# Reshaping a nanobody against a Haladaptatus beta-helix protein

A phenylalanine on a loop, with a leucine beside it, gave this site a hydrophobic patch among polar and charged side chains. The target was a right-handed parallel beta-helix repeat-containing protein from Haladaptatus, possibly just one domain of it.

Target sequence: MINASHVTVNGSGHTIKGRGVTDTTGVLVDNASGVSDVTIHSVRVVRWNRAIHVSNASSVTVRNVSAVRSTEGITVWNSSNVSIEHSRSARNLFGILVDNRSENVDYSTLHYYENQLNSTRGRGQVSS

Starting nanobody: QVQLVESGGGLVQAGGSLRLSCAASGSTSNIYVMGWYRQAPGKQREVVATSTSSGLTGYADSVKGRFTISRDNDKNTVDLQMNNLKPEDTADYYCRASRNGGGDGGTDYWGQGTQVTVSS

Predicted structure:
């Protein structure tokens, strides 16, 4: 979990592999009070419920990452100024999901491979 | 272990509406993903709409704005409201369920399907 501002996380080309368990997250950016200025790069995130989840954040860069074999490859929830650069989303149920509250999310260089749904905008809220 | 039963298919004129229902029975306590897929003659099965028990929903681009998926976690049902139907929506519609949160699922369960025919 990244819950502090002004953080850079370098995965150094390593893989973070989960067990595909419901309600688990590989890389999480979140703070209820807000998080700003975060960079995550050079990591593969495999077999999670949420591979890469950005929530309640601003000015986030995700670069050279792979989100694979997860329910949610990359999710952006209640966040602004998010850039997904030179990254891959593969074999996920949702390749990328961006909720309606999020603004200025650029994923034009995100590559998709064998997802059920590549890109979805809309509800990021948990319902009962 | 899990049985899925679809209902609500039929013949409808273009511009009309149908509501599909799917009920899961058996060992249903940890079903995470439920959704609708369809297969037209000569085509591969494709996702139409999907949902998670946590409340995420997603739609194929071809049905956005016209179809609505809804789910009742207590009853283990998933419905598909299909509005403004077009001839290209004609297909066999299948319910899918899965227990795994990892996207590629452990065990997938499929219904036998319900036919939707949209006449021009």
């Amino acid at each position: 979990m990244i819950n502090a501002s002004h953080v850079t996380v370098n995965g150094s080309g390593h893989t973070i592999k989960g067990r595909g368990v419901t309600d688990t997250t590989g890389v999480l950016v979140d703070n209820a009070s807000g998080v700003s200025d975060v960079t995550i790069h050079s990591v593969r995130v495999v077999r999670w419920n949420r591979a890469i989840h950005v929530s309640n954040a601003s000015s986030v860069t995700v670069r050279n990452v792979s989100a694979v074999r997860s329910t949610e490859g990359i999710t952006v929830w209640n966040s602004s100024n998010v850039s997904i650069e030179h990254s891959r989303s593969a074999r996920n149920l949702f390749g990328i999901l961006v909720d309606n509250r999020s603004e200025n999310v650029d994923y034009s260089t995100l590559h998709y491979y064998e997802n059920q749904l590549n890109s979805t905008r809309g509800r990021g809220q948990v319902s009962s | 272990q899990v049985q899925l039963v679809e209902s609500g298919g039929g013949l409808v004129q273009a511009g009309g509406s149908l509501r599909l229902s799917c009920a899961a029975s058996g060992s249903t306590s940890n079903i995470y993903v439920m959704g609708w897929y369809r297969q037209a003659p000569g085509k591969q099965r494709e996702v139409v709409a999907t949902s998670t028990s946590s409340g995420l929903t997603g739609y194929a681009d071809s049905v956005k704005g016209r179809f609505t998926i809804s789910r009742d976690n207590d009853k283990n049902t998933v419905d598909l409201q299909m509005n403004n139907l077009k001839p290209e929506d004609t297909a066999d519609y299948y319910c899918r369920a899965s227990r795994n949160g990892g996207g590629d699922g452990g065990t997938d369960y499929w219904g036998q399907g319900t036919q939707v025919t949209v006449s021009s």

All structures and binding effects described here, however believable, were computed rather than measured.

At the start, the binder's V33, T50 and L56 covered the patch formed by target L93 and F94. Its Y32 hydrogen-bonded to target N49, and framework residues Y37 and V47 met target Q116. In CDR3, the backbone of G101 and G102 bonded to target G20, while D104 formed salt bridges with target R47 and R69.

Each candidate carried swaps in the binder and was compared with the reference, the best design up to that point.

## 1. T50→M, G101→Y, G102→H

Binder T50 rested on target L93 and F94. Both glycines made backbone hydrogen bonds to target G20, and G101 also to target T71. Predicted binding was essentially unchanged, so the starting design remained the reference.

M50 additionally reached target L117, Y101 lay against target T71, N92 and L93, and H102 met target G20 and R47. Losing the bonds to G20 may have offset this extra packing.

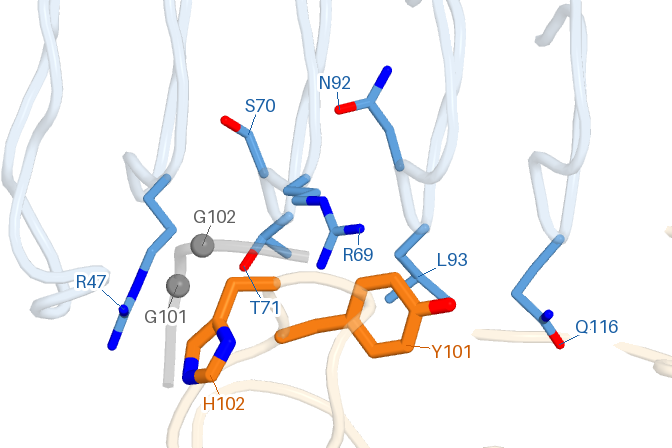
G101→Y and G102→H near target R47, T71 and L93, with the old binder laid onto the new pose (old side chains gray, new ones orange, target residues blue). Dashes in these pictures mark polar contacts in a single prediction; the discussion ignores those that don't recur across predictions.

## 2. T57→V, G58→L, G101→P

In CDR2, T57 and G58 only grazed target F94, while G101 in CDR3 bonded to target G20 and T71. The swaps were predicted to impair binding severely.

No reliable binding geometry emerged. Proline lacks an amide hydrogen and restricts the backbone, which could have disrupted those bonds, though leucine might also have crowded position 58.

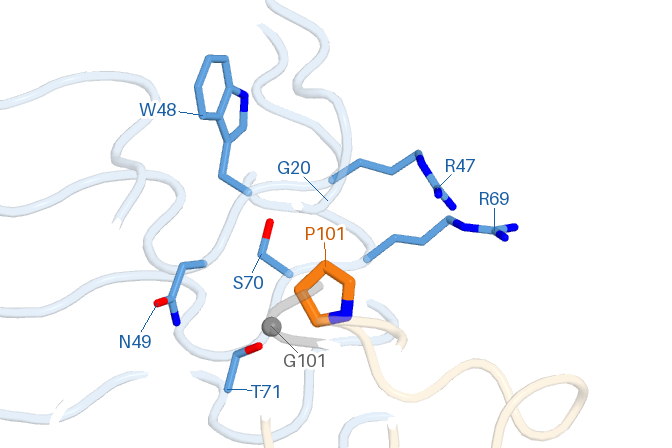
G101→P beside target G20, N49 and T71.

## 3. L56→N, G101→T, D104→R

Binder L56 leaned on target E72 and F94, G101 made its backbone bonds, and D104 paired with target R47 and R69. Predicted binding was greatly reduced.

The nanobody could not be placed with confidence. Plausibly, asparagine suited the phenylalanine less well than leucine, and the new arginine was repelled by the target's own.

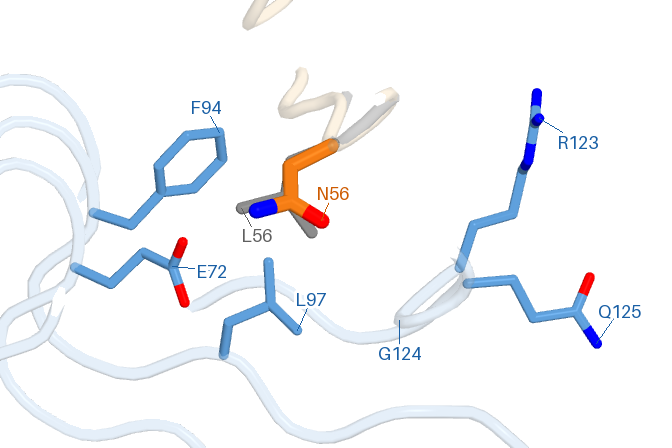
L56→N near target E72, F94 and L97, with the variant laid onto the reference pose.

## 4. T57→W, G101→A, G102→Y

Binder T57 brushed target F94 and T120, and the glycines held target G20 through their backbone. This combination was expected to help, and it became the reference.

W57 settled against target G124 and Q125, A101 against target N49, and Y102 across target R69, S70, N92 and L93. Broader side-chain packing probably outweighed the backbone bonds missing from this model, but no swap could be credited alone.

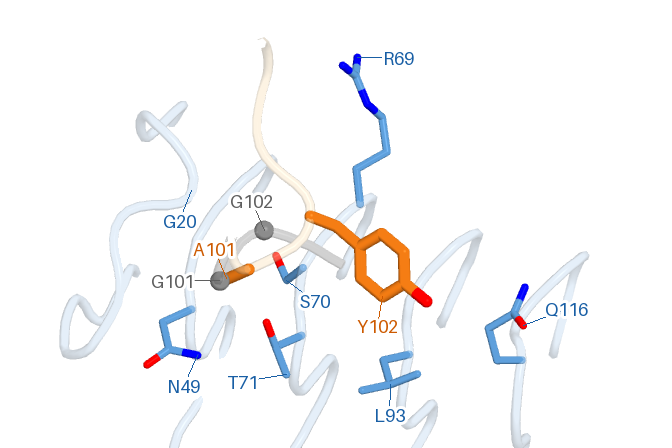
G102→Y and G101→A among target N49, R69, S70 and L93.

## 5. L56→K, W57→Y, G58→S

Binder L56 contacted target E72, W77 and F94, W57 covered target G124 and Q125, and G58 skimmed target F94, L117 and T120. Changing all three was expected to hurt badly.

With no dependable pose, contacts could not explain the loss. Putting a charge near aromatic rings while shrinking the tryptophan may have weakened CDR2 packing.

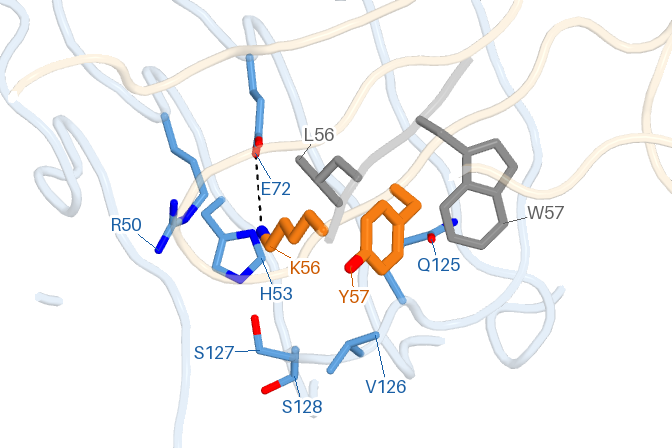
L56→K and W57→Y with target E72, Q125 and V126.

## 6. G55→A, L56→P, Y102→R

Binder G55 shared a backbone hydrogen bond with target G124, L56 sat against target E72, W77 and F94, and Y102 spanned target R69 and L93. Predicted binding was reduced.

A55 lost the bond, and P56 traded the leucine's partners for target L97. R102 came close to target R47 and R69, where like charges probably added a penalty.

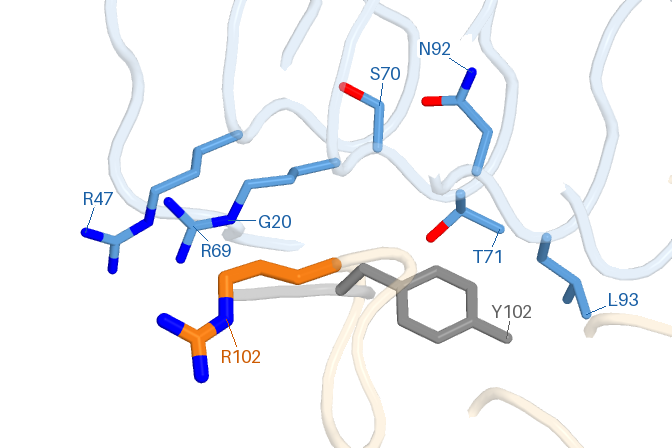
Y102→R near target G20, R47 and R69.

## 7. Y32→L, G58→P, G103→F

Binder Y32 lay against target T22 and T71 and hydrogen-bonded to target N49. G58 lightly touched target F94, as G103 did target R19 and G20. The set was predicted to impair binding heavily.

The modelled complex was too uncertain to read. Leucine cannot supply a side-chain hydrogen bond, and replacing the glycines may have strained their loops.

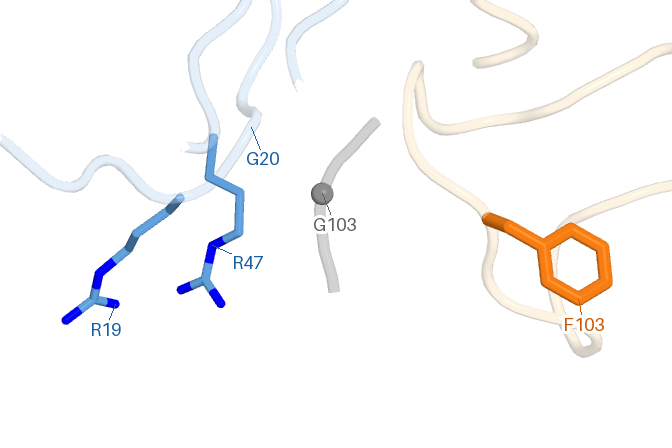
G103→F near target R19, G20 and R47, with the variant laid onto the reference pose.

## 8. T50→L, Y102→M, G103→Q

Binder T50 covered target L93 and F94, Y102 reached target R69, S70, N92 and L93, and G103 hardly engaged the target. The swaps left predicted binding about unchanged and were not kept.

L50 exchanged target F94 for L117, and M102 turned to target R47. Q103 took over target N92 and L93, suggesting that packing had mostly been redistributed.

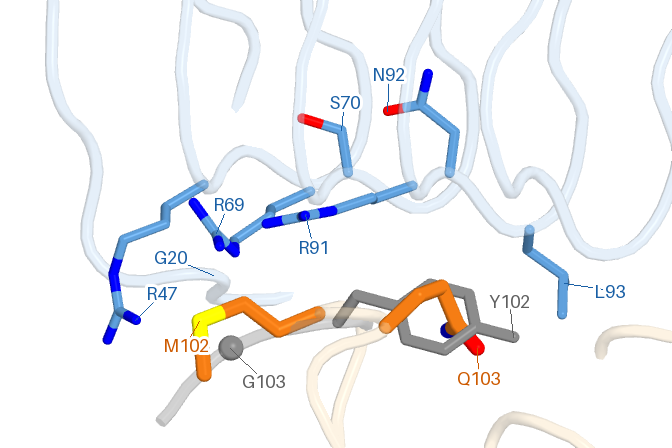
Y102→M and G103→Q with target R47, N92 and L93.

## 9. G103→Q, D104→G, G105→R

Binder G103 grazed target R19 and G20, D104 formed a salt bridge with target R47, and G105 had no lasting contact. Predicted binding was improved, making this the new reference.

Q103 made a backbone hydrogen bond with target R69 and nestled against target R69, N92 and L93. Neither G104 nor R105 held the target steadily, but Y102 now hydrogen-bonded to target R47. The rearranged loop apparently more than repaid the lost salt bridge.

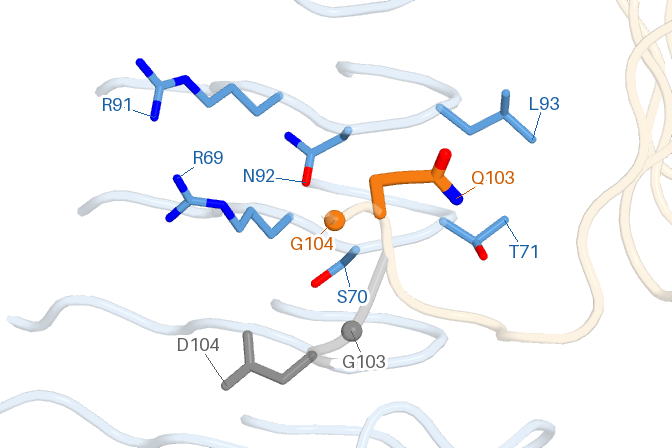
G103→Q and D104→G near target R69, N92 and L93, with the old binder laid onto the new pose.

## 10. Y32→N, Y59→F, Y102→T

Binder Y32 hydrogen-bonded to target N49 and Y102 to target R47, while Y59 skirted target L117 and the C-terminal residues. Replacing these tyrosines was expected to hurt considerably.

The nanobody shifted. N32 retained only target T22, both hydrogen bonds disappeared, and binder L56 left target F94. The smaller side chains may have been unable to hold the earlier orientation.

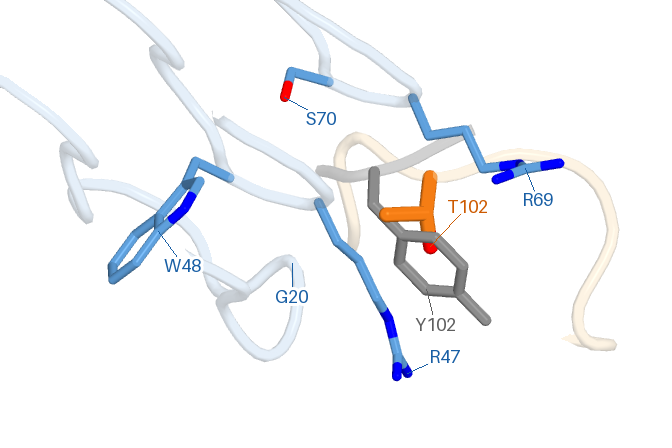
Y102→T beside target G20, R47 and R69.

## 11. L56→K, N100→D, Y102→G

Binder L56 rested on target E72 and F94, N100 just reached target G20, and Y102 engaged target G20 and R47. Predicted binding was sharply reduced.

In a displaced pose, K56 lay on target L117, D100 made only faint contact with target W77 and D99, and G102 had no stable partner. Losing the leucine's hydrophobic contact might have let the binder slide.

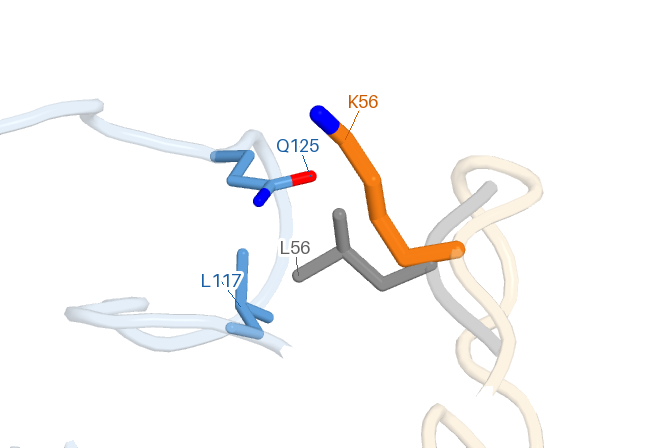
L56→K near target L117 and Q125, with the old binder laid onto the new pose.

## 12. G58→Q, R96→Y, Y102→Q

Binder G58 sat at the edge of target F94 and L117, R96 brushed target L93 and Q116, and Y102 bonded to target R47. These swaps were predicted to impair binding greatly.

No trustworthy pose was found, leaving the cause open. One possibility was that position 58 had little room for a side chain.

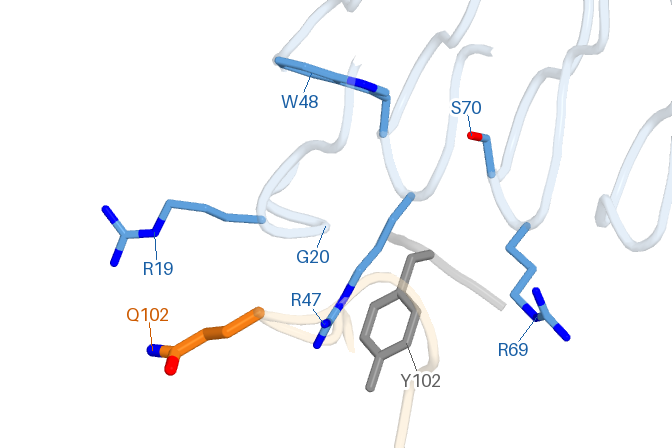
Y102→Q near target G20, R47 and W48, with the variant laid onto the reference pose.

## 13. Y32→K, T52→Y, L56→W

Binder Y32 engaged target T22, N49 and T71, T52 skimmed target T71, L93 and F94, and L56 met target E72 and F94. Here predicted binding was much reduced.

The binder's placement was uncertain. The large new rings could have competed for space around target F94, while lysine offered no substitute for tyrosine's flat face.

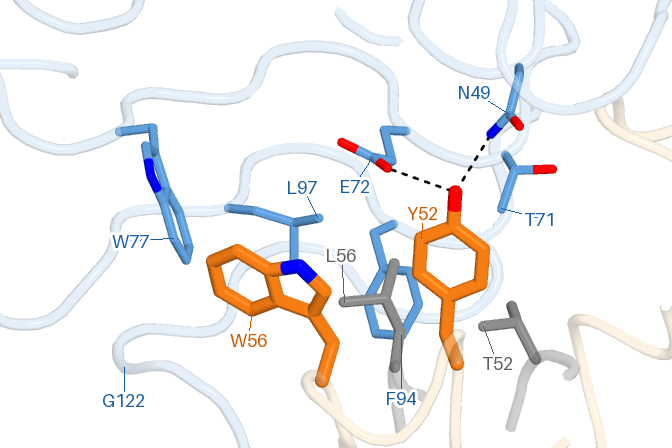
L56→W and T52→Y with target T71, E72, W77 and F94.

## 14. L56→H, Y59→V, Q103→W

Binder L56 touched target E72 and F94, Y59 grazed target L117, and Q103 bonded to the backbone of target R69. The changes were expected to hurt.

H56 hydrogen-bonded to target E72 and reached target W77 and L97, but left F94. W103 spread over target R91, N92, L93 and Q116 without the R69 bond, and binder A101 lost a backbone bond to target G20. The new contacts seemingly mattered less than those surrendered.

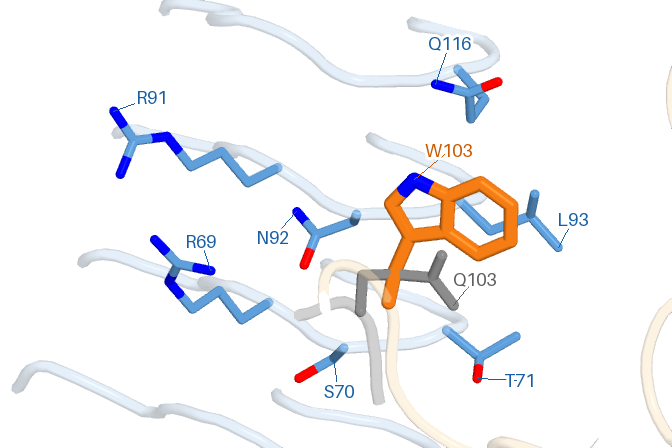
Q103→W among target R91, N92, L93 and Q116.

## 15. V33→I, N100→D, Y102→G

Binder V33 sat on target L93, N100 scarcely met target G20, and Y102 lay against target G20 and R47, hydrogen-bonding to the latter. The swaps were predicted to improve binding, and this candidate became the reference.

I33 stayed on target L93. D100 formed a salt bridge with target R47, which also bonded to the backbone of G102. Binder Q103 gained target S70 but lost its bond to R69.

Candidate 11 shared both CDR3 swaps, so the contrast came from retaining L56, adding I33, or both. The aspartate probably paid off only when the pose held it near the arginine.

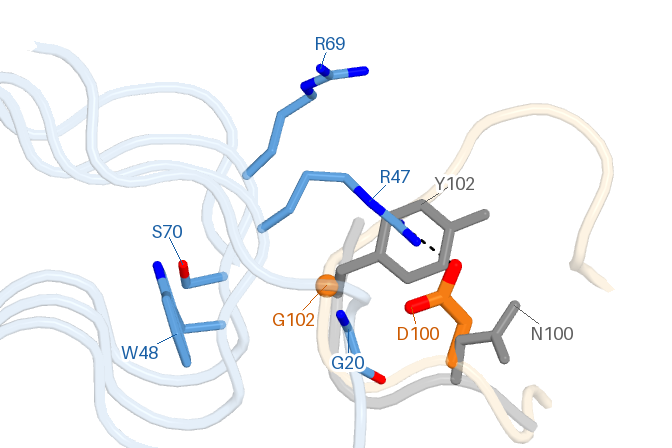
Y102→G and N100→D beside target G20, R47 and R69.

## 16. G55→P, G58→S, R105→K

The old contacts were all slight: binder G55 with target G124, G58 with target F94 and L117, and R105 with target R69. Predicted binding was reduced, and the reference stood.

S58 pressed against target F94 and hydrogen-bonded to target T120, while P55 and K105 made no persistent contact. The contacts alone did not explain the decline, though CDR2 may have needed glycine's backbone freedom.

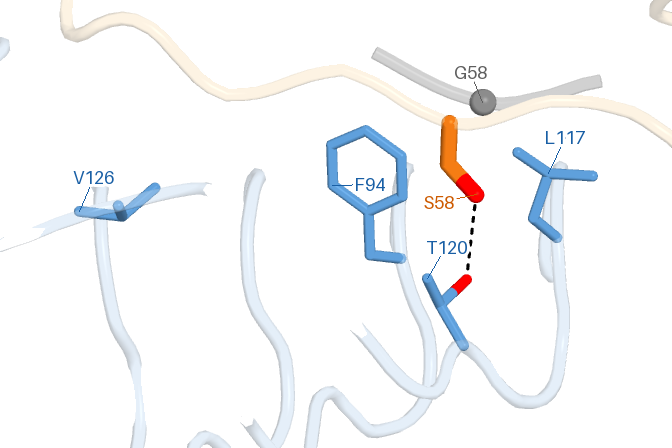
G58→S with target F94, L117 and T120.

## The resulting design

Candidate 15 was the best overall, with a confidently modelled interface and predicted binding greatly improved over the start. It carried V33→I, T57→W, N100→D, G101→A, G103→Q, D104→G and G105→R, while position 102 had returned to glycine.

Final nanobody: QVQLVESGGGLVQAGGSLRLSCAASGSTSNIYIMGWYRQAPGKQREVVATSTSSGLWGYADSVKGRFTISRDNDKNTVDLQMNNLKPEDTADYYCRASRDAGQGRGTDYWGQGTQVTVSS

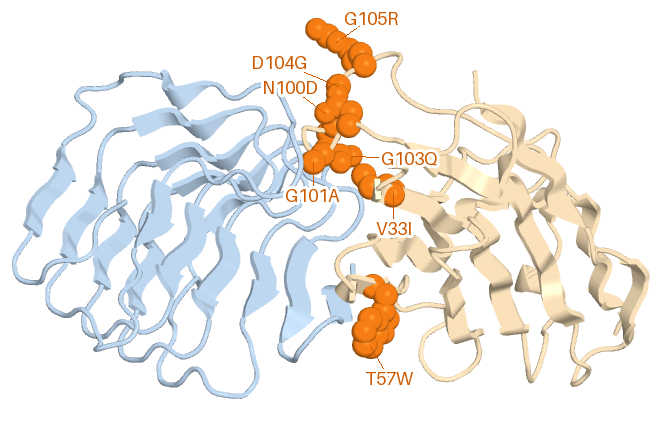
The whole final complex, with the target pale blue, the binder pale orange and side chains that differ from the start as orange spheres.

## What this target wanted from a binder

The predictions favored medium-sized side chains over target L93 and F94, supplied by binder I33, T50 and L56, with the large ring of W57 on target G124. Binder Y32 combined aromatic packing with a hydrogen bond to target N49, while framework Y37 and V47 held target Q116 and L117.

In CDR3, they favored an acid at position 100 facing target R47. Small residues followed, with the backbone of A101 bonding to target G20 and T71, and that of G102 to target R47. Glutamine at 103 linked target R69 and S70 with N92 and L93.

The predictions disfavored every candidate that replaced binder Y32, G55, L56 or G58, introduced proline, or put arginine at 102 or 104. Because swaps always came in groups, these were warnings about combinations rather than verdicts on single residues.